Engineer: The target is a DUF3461 domain-containing protein from Pseudomonadota, possibly just one domain of it. The site lies mostly on its strands, with a few helix and loop residues alongside, and the binder is an antibody Fv.

Target sequence: MSALQSLGVKSLGNIDHYTVRSERDFDVLKIYHRREKGDLFQKSEKFKFHRSIKPQKDFSSDDYRQVSEVSPMLVKVMDELDTITQKDFVERNAKETILSDLRHLEKVVANKVAEIEQQLEKL

Starting binder: VH: QVQLVQSGAEVKKPGASVKVSCKASGYTSIYLFSEWVRQAPRQGLEWMGEIFLGDGITRLNQKFKDRVTMTRDTSTSTVYMELSSLRSEDTAVYYCARENTTTPNPYWGQGTLVTVSS VL: DIVMTQTPLSLSVTPGQPASISCRSSQSLVDDQGDNYLYWYLHKPGQPPQLLIYEASNRASGVPDRFSGSGSGTDFTLKISRVEAEDVGVYYCMQTKHEPDTFGGGTKVEIK

Predicted starting complex, target first:
């Protein structure tokens, strides 16, 4: 029995993509199904998973912080979803994630420069 | 279609306890929360807490922390809220809600009136 | 606890006219990903609460498009473009980012 079947997902053959977001001490998994001809909205199913909390040293601040770890069940479900939606996308997704992080950093730097320029203008 | 059916209205004396049940008819997932909200007469809505159906772990409003207990029975698809040491200000309609897997709209019970009078 | 302040406390509206309800949170409700944990409910006498708006700006299923939500962080607004008789009730905002979940004090909407 697969983890997706244990979760109660209705149609394994119609999965388009999924998202995972953190809410307090839970991760929220949304599984989106492919839009059928005539559908106005993409259908999805939502499931929540507890996270484990443990202390982790914050190397940048030399302090400890509470860090939540992903549920083992969610890890299994994500592994199955990645297989179903496209295993090759994991590699492409990593490249896109790296590029997205770079572009985010670029934006943050640009915003800070603009903020500093604005502050200088007021002197 | 899922319906949440709550237990009937109750009249209690101060100092007693009340246990309200909320049973789902139809399919619901255990990977979601069930919540309890109440409304006292001429007052607003008040969040009492929530229970995760998968493991029974609760998050309770500290206002009620020592007086409220939430439990569930997954075999009957039923969630319970018990409020102890009842006071007259606990007179309210108590609602259960349960998250929905396919829409943002929760399922709601019909409400249970609990009256606390000496 | 997070205080949710609604204004006005009541509205008397001529049918077909717009209404606007403000909700202000004592702390930010936006997360690192830009999502706001702010919800709008309508509570009619004798009925359970009805979800109108989730995550500040998204209409729940079955909610007419005359309802819209906006705002981010600490200031949120619910708008009804044309108030109808069925919209009578008490409107509540609710936050779910900070435990315990808290409701605003409510805004009663009546037809004039």
């Amino acid at each position: 029995m697969s983890a997706l079947q244990s979760l109660g997902v209705k149609s394994l053959g119609n999965i388009d993509h999924y998202t995972v977001r953190s809410e307090r001490d839970f991760d929220v998994l949304k599984i989106y199904h492919r839009r059928e001809k005539g559908d106005l909205f993409q259908k999805s199913e939502k499931f929540k998973f507890h996270r484990s909390i443990k202390p982790q040293k914050d190397f940048s601040s030399d302090d400890y912080r509470q860090v939540s770890e992903v549920s083992p069940m969610l890890v299994k479900v994500m592994d199955e979803l990645d297989t179903i939606t496209q295993k090759d996308f994991v590699e492409r997704n990593a490249k896109e994630t790296i590029l997205s992080d770079l572009r985010h950093l670029e934006k943050v730097v640009a915003n800070k420069v603009a903020e500093i320029e604005q502050q200088l203008e007021k002197l | 279609q899922v319906q949440l059916v709550q237990s009937g209205a109750e009249v209690k004396k101060p100092g007693a306890s009340v246990k309200v049940s909320c049973k789902a008819s139809g399919y619901t997932s255990i990977y979601l929360f069930s919540e309890w909200v109440r409304q006292a007469p001429r007052q607003g809505l008040e969040w009492m807490g929530e229970i995760f159906l998968g493991d029974g772990i609760t998050r309770l409003n500290q206002k009620f922390k020592d007086r409220v207990t939430m439990t569930r029975d997954t075999s009957t698809s039923t969630v319970y809220m018990e409020l102890s040491s009842l006071r007259s200000e606990d007179t309210a309609v108590y609602y259960c809600a349960r998250e929905n897997t396919t829409t943002p709209n929760p399922y709601w019970g019909q409400g249970t009136l609990v009256t606390v009078s000496s | 606890d997070i205080v949710m302040t609604q204004t006005p406390l009541s509205l008397s509206v001529t049918p077909g006219q717009p209404a606007s309800i403000s909700c202000r949170s004592s702390q930010s409700l936006v997360d690192d990903q830009g999502d706001n944990y702010l919800y709008w409910y309508l509570h009619k006498p004798g009925q359970p609460p009805q979800l109108l708006i989730y995550e500040a700006s998204n209409r729940a299923s079955g909610v007419p498009d005359r309802f819209s939500g906006s705002g981010s962080g600490t200031d949120f607004t619910l708008k009804i473009s044309r108030v109808e008789a069925e919209d009578v009730g008490v409107y509540y905002c609710m936050q779910t980012k900070h435990e315990p979940d808290t409701f605003g004090g409510g805004t009663k909407v009546e037809i004039k």

Analyst: Every structure and outcome here is computed, with no laboratory measurement behind it. H: and L: mark the binder's heavy and light chains, each numbered sequentially, and unprefixed residues belong to the target.

At the start, H:Tyr31, H:Leu32 and H:Phe33 in CDR-H1 cover the strand from Lys46 to Phe49, plus Leu7 and Phe26. CDR-H2 meets His50, and acidic binder residues pair with Arg21, Arg24 and Lys48.

Engineer: Call the best design so far the incumbent. Would a mutant with H:glutamate 99 to arginine and L:lysine 97 to asparagine be preferred over it?

Analyst: No, the incumbent is predicted to bind far better. H:Glu99 in CDR-H3 forms a salt bridge with Lys48, while L:Lys97 in CDR-L3 only grazes Arg24. The mutant cannot be placed reliably. Facing a lysine with another positive charge is the likely problem, though the mutations are not separated.

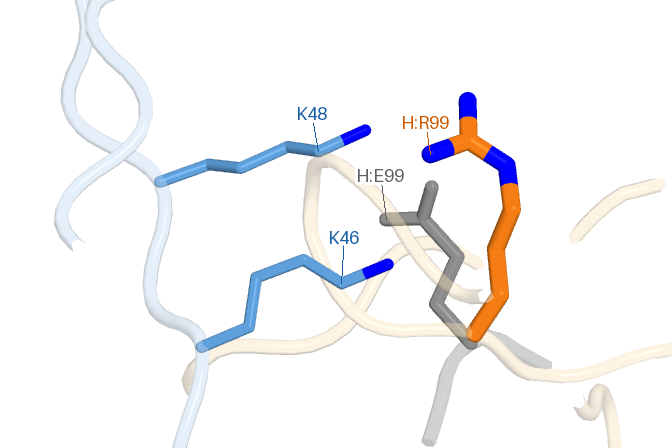
H:glutamate 99 to arginine, overlaid on the earlier pose, with the old side chain gray, the new one orange, and target Lys46 and Lys48 blue. Only one of the repeated predictions is pictured each time, with dashes for its possible hydrogen bonds; a bond that most other predictions lack is treated as absent in the text.

Engineer: How does H:leucine 32 to phenylalanine fare against the incumbent?

Analyst: It fares far worse in the prediction. The leucine nestles against Lys46, Phe47 and Lys48, and no dependable complex emerges with phenylalanine. The rigid ring may be too bulky so close to the strand.

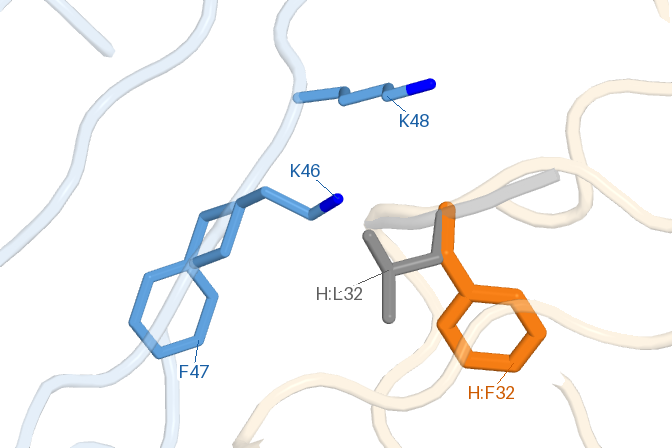
H:leucine 32 to phenylalanine, beside target Lys46, Phe47 and Lys48.

Engineer: Does H:threonine 102 to glutamate, with L:glutamine 33 to tyrosine, give better affinity?

Analyst: Yes, better predicted affinity, and both carry forward. The CDR-H3 threonine only brushes Ser44 and Glu45, whereas glutamate lies against Lys10, albeit near the like charge of Glu45. In CDR-L1, tyrosine turns a marginal contact with Arg21 into real packing, as suits a ring beside arginine's flat charged group. Either mutation could supply the gain.

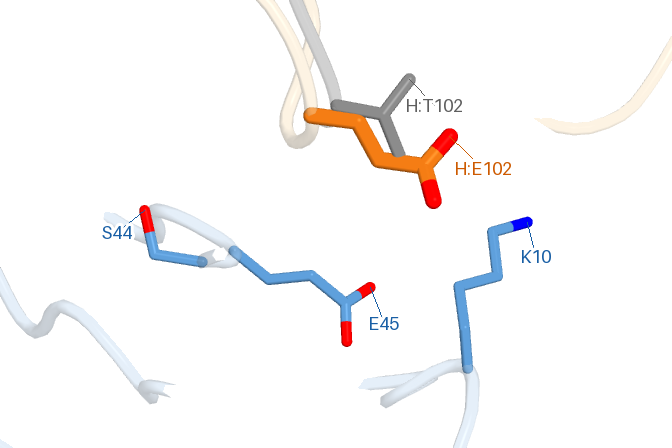
H:threonine 102 to glutamate near target Lys10, Ser44 and Glu45, with the old binder overlaid on the new pose.

Engineer: How would you classify H:threonine 101 to aspartate with H:asparagine 105 to glycine?

Analyst: Affinity-reducing, as modelled. Aspartate keeps threonine's backbone hydrogen bond to Lys46, but loses the Phe47 packing and brings negative charge near Glu45. H:105, also in CDR-H3, has no lasting target contact either way. Other contacts shift too, with H:Phe52 leaving Phe26. Repulsion or a loop loosened by glycine could be responsible.

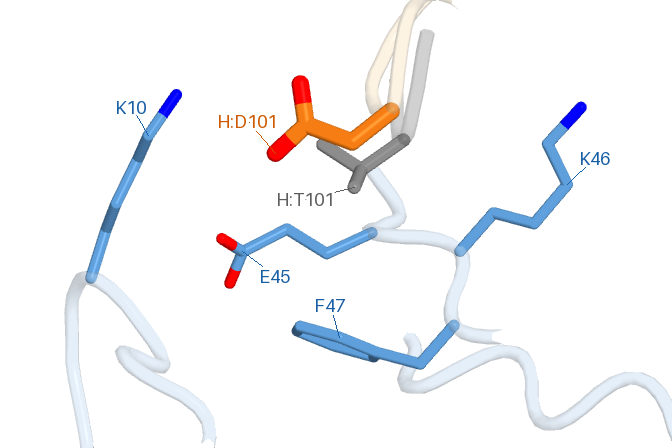
H:threonine 101 to aspartate, with target Lys10, Glu45, Lys46 and Phe47.

Engineer: Is L:glutamate 99 to aspartate likely to harm binding?

Analyst: No, it is predicted to help, and it joins the incumbent. This CDR-L3 side chain becomes one carbon shorter and keeps its charge. Both versions only skim Arg24, so the contacts do not explain the gain.

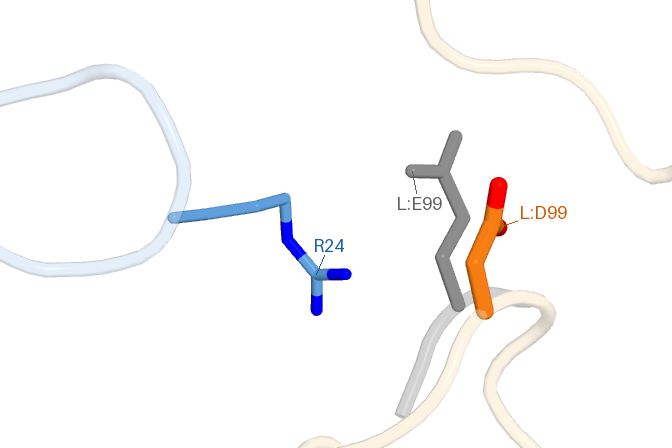
L:glutamate 99 to aspartate, beside target Arg24.

Engineer: Is the mutant with H:phenylalanine 52 to tryptophan and H:isoleucine 57 to valine a poorer binder?

Analyst: Yes, it is predicted to be far poorer. In the incumbent both CDR-H2 residues rest on His50, and H:Phe52 also meets Lys48. The mutant has no trustworthy placement. The larger ring may crowd this patch, or the shorter valine may leave it unsupported.

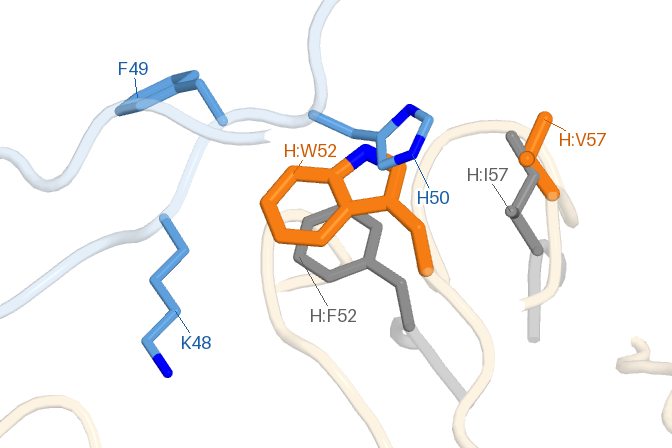
H:phenylalanine 52 to tryptophan and H:isoleucine 57 to valine, with target Lys48, Phe49 and His50.

Engineer: Would L:tyrosine 37 to arginine be preferred for engaging the target?

Analyst: Yes, it is expected to bind better and becomes the incumbent. The CDR-L1 tyrosine simply leans on Glu23, while arginine forms a salt bridge with it. H:Glu102 also gains a salt bridge to Lys10. Better charge pairing plausibly explains the result.

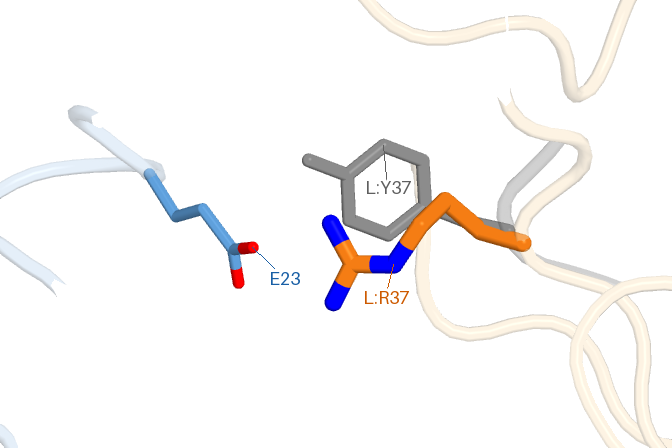
L:tyrosine 37 to arginine, beside target Glu23.

Engineer: Briefly, how does H:glutamate 99 to glutamine fare together with L:tyrosine 33 to aspartate?

Analyst: Far worse, by the prediction, and its binding mode is uncertain. Glutamine lacks the charge for the Lys48 salt bridge. Aspartate removes a tyrosine that lies on Arg21 and hydrogen-bonds to the Ser22 backbone. Either loss could matter, although this and the earlier arginine mutant both fit a need for an acid at H:99.

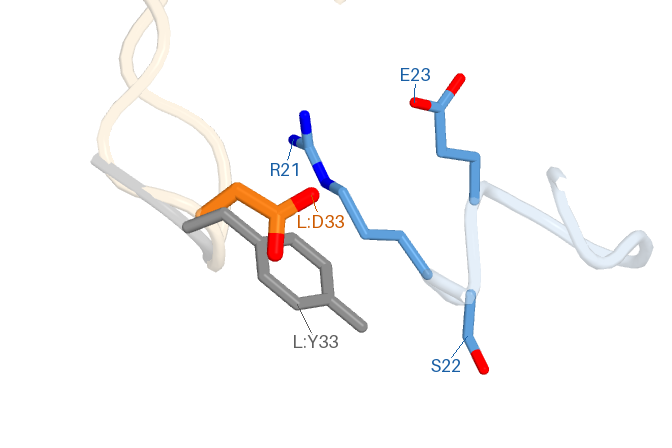
L:tyrosine 33 to aspartate, overlaid on the earlier pose, with target Arg21, Ser22 and Glu23.

Engineer: Does H:tyrosine 31 to glycine improve affinity?

Analyst: No, computed affinity is far poorer. Glycine keeps the backbone hydrogen bond with Lys48 but gives up the ring's packing against Leu7, Phe47, Phe49 and Met73. Next door, H:Leu32 also loses Lys46. Backbone pairing apparently cannot make up for leaving that hydrophobic patch uncovered.

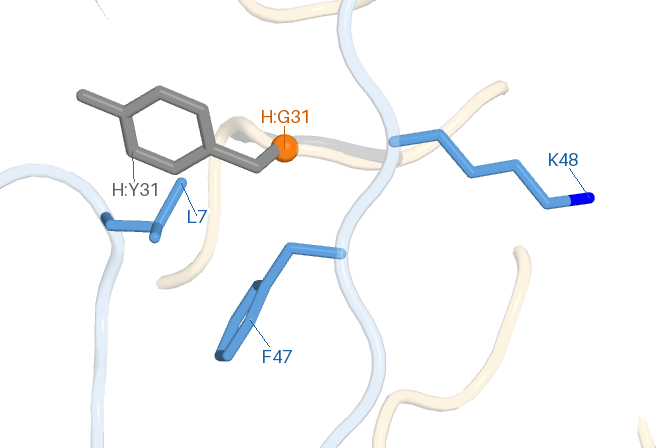
H:tyrosine 31 to glycine near target Leu7, Phe47 and Lys48, with the old binder overlaid on the new pose.

Engineer: Classify H:serine 29 to glutamine with H:aspartate 55 to glutamate: enhancing, reducing or neutral?

Analyst: Affinity-enhancing in the prediction, so both are kept. The CDR-H1 serine hardly reaches Leu7 and Phe47, while the longer glutamine hydrogen-bonds to the Leu7 backbone and lies against Phe47. In CDR-H2, H:55 trades a hydrogen bond to His50 for a faint contact. Elsewhere, H:Ile57 gains Phe26, H:Glu99 adds a salt bridge to Lys46, and H:Leu32 loses Lys48. Glutamine's reach is a plausible explanation, but neither mutation appears alone.

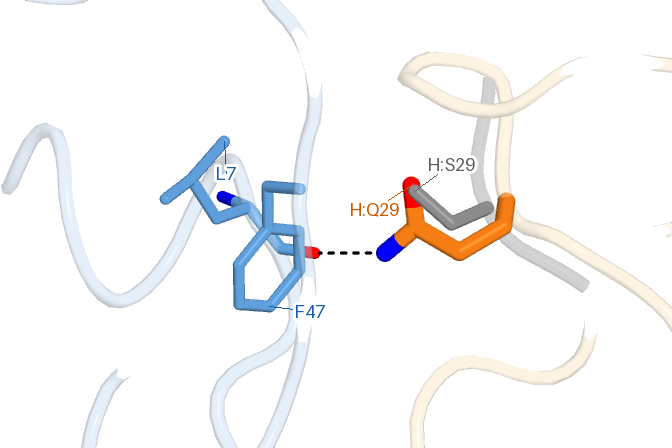
H:serine 29 to glutamine, with target Leu7 and Phe47.

Engineer: Is H:leucine 32 to proline, with L:tyrosine 33 to glutamine, likely to be harmful?

Analyst: Yes, it is predicted to be very harmful. The incumbent's leucine meets Lys46 and its tyrosine holds Arg21 and Ser22, but the mutant finds no convincing fit. The starting binder docks with L:Gln33, so I suspect proline, which could distort the backbone beside the bond from H:Tyr31 to Lys48. The pair cannot establish that.

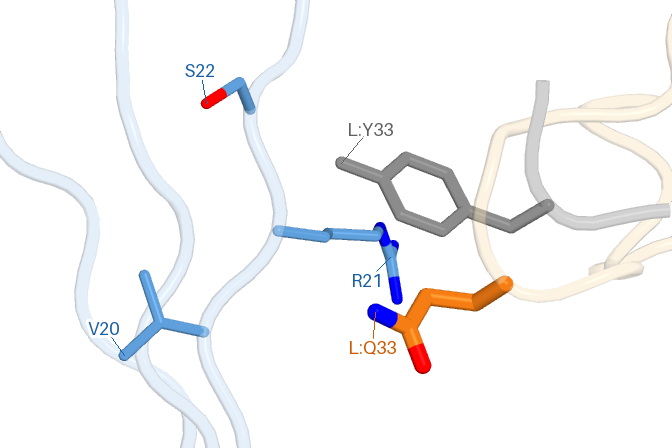
L:tyrosine 33 to glutamine, with target Val20, Arg21 and Ser22.

Engineer: Does H:tyrosine 31 to methionine with H:leucine 32 to lysine make a poorer binder?

Analyst: Yes, a far poorer one as modelled, with no reliable structure of the complex. Methionine may cover the patch around Phe47 and Phe49 less well than a ring, and lysine puts positive charge where leucine meets Lys46. Either or both could hurt.

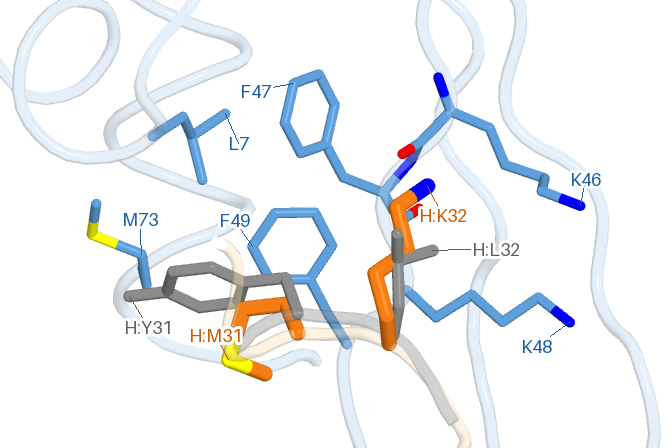
H:tyrosine 31 to methionine and H:leucine 32 to lysine, overlaid on the earlier pose, with target Leu7, Lys46 through Phe49, and Met73.

Engineer: Would L:aspartate 101 to asparagine be preferred over the incumbent?

Analyst: No, they are predicted to bind about equally, so the incumbent stays. The CDR-L3 aspartate forms a salt bridge with Arg24, which neutral asparagine scarcely contacts. That bridge seems dispensable, perhaps because other acids lie nearby.

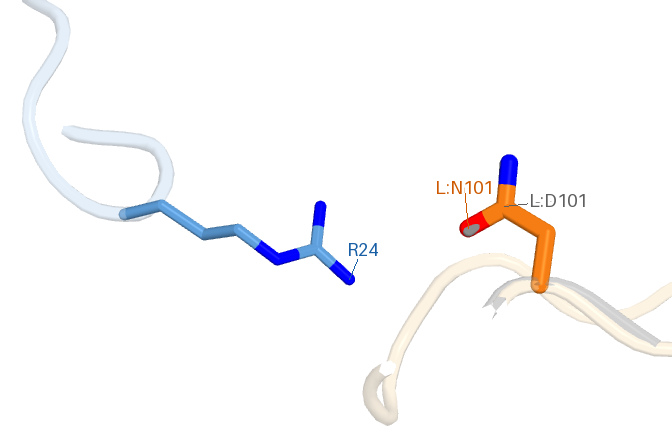
L:aspartate 101 to asparagine near target Arg24, with the old binder overlaid on the new pose.

Engineer: How does H:phenylalanine 33 to tryptophan fare with L:aspartate 101 to threonine?

Analyst: It is predicted to fare far worse. Tryptophan meets Phe26 and Lys48, as phenylalanine does, while threonine loses the Arg24 bridge. H:Ile57 comes away from Phe26, though L:Asp99 now pairs with Arg24 and H:Arg59 with Asp25. Since asparagine is tolerated at L:101, the bulkier ring is suspect, but threonine may have its own cost.

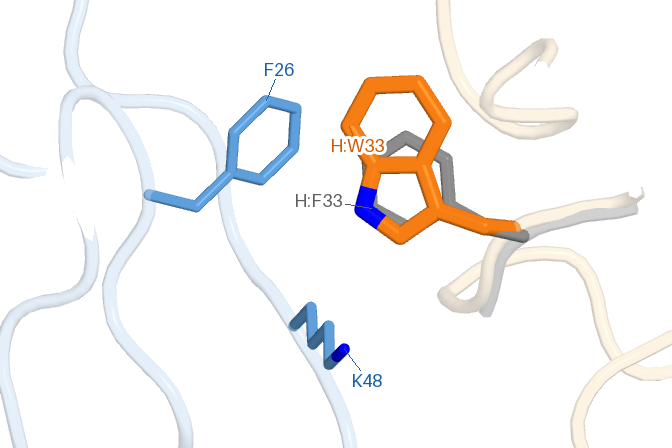
H:phenylalanine 33 to tryptophan near target Phe26 and Lys48, with the old binder overlaid on the new pose.

Engineer: Does L:lysine 97 to tryptophan give better affinity?

Analyst: No, predicted affinity is about equal, and lysine stays. A glancing contact with Arg24 becomes a backbone hydrogen bond, with no evident net benefit.

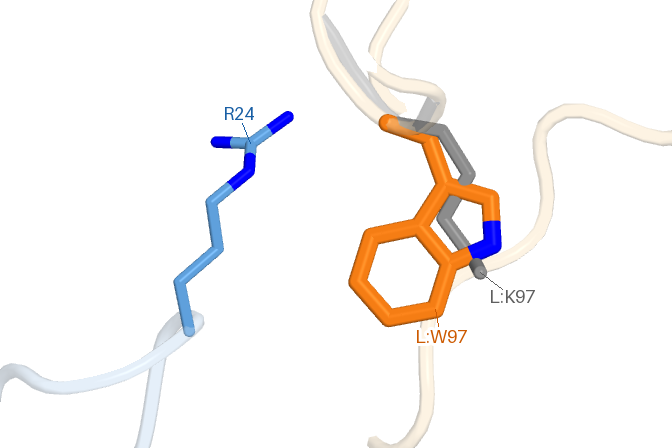
L:lysine 97 to tryptophan near target Arg24, with the old binder overlaid on the new pose.

Engineer: Which design is best overall?

Analyst: The one carrying H:Gln29, H:Glu55, H:Glu102, L:Tyr33, L:Arg37 and L:Asp99. It is predicted to bind far better than the start, with a confidently modelled interface.

Its sequence: VH: QVQLVQSGAEVKKPGASVKVSCKASGYTQIYLFSEWVRQAPRQGLEWMGEIFLGEGITRLNQKFKDRVTMTRDTSTSTVYMELSSLRSEDTAVYYCARENTETPNPYWGQGTLVTVSS VL: DIVMTQTPLSLSVTPGQPASISCRSSQSLVDDYGDNRLYWYLHKPGQPPQLLIYEASNRASGVPDRFSGSGSGTDFTLKISRVEAEDVGVYYCMQTKHDPDTFGGGTKVEIK

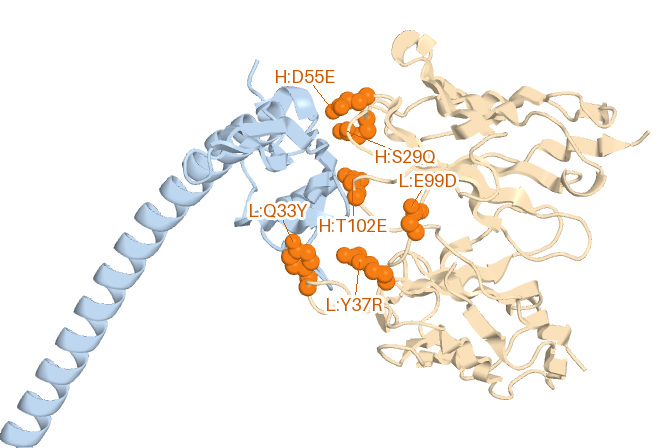
The final complex, with the target pale blue, the binder pale orange, and side chains that differ from the start as orange spheres.

Engineer: What does this target want from a binder?

Analyst: The predictions favor a closely fitted hydrophobic center: tyrosine at H:31 over Leu7, Phe47, Phe49 and Met73, leucine at H:32, and phenylalanines at H:33 and H:52 against Phe26 and Lys48. Backbone hydrogen bonds from H:31 and H:101 hold the target strand.

Around that center they favor matched charges, with H:Glu99 facing Lys46 and Lys48, H:Glu102 facing Lys10, and L:Arg37 facing Glu23. Glutamine at H:29 and tyrosine at L:33 add packing and hydrogen bonds to the target backbone. Support for those two, the glutamates and the phenylalanines comes only from paired mutations.

They disfavor stripping the H:31 ring or putting phenylalanine at H:32. Less certainly, they argue against proline or lysine at H:32, tryptophan at H:33 or H:52, losing the H:99 acid, and aspartate at H:101 near Glu45. L:97 and L:101, beside Arg24, each tolerate a substitution, so a bond gained or lost there need not change predicted binding.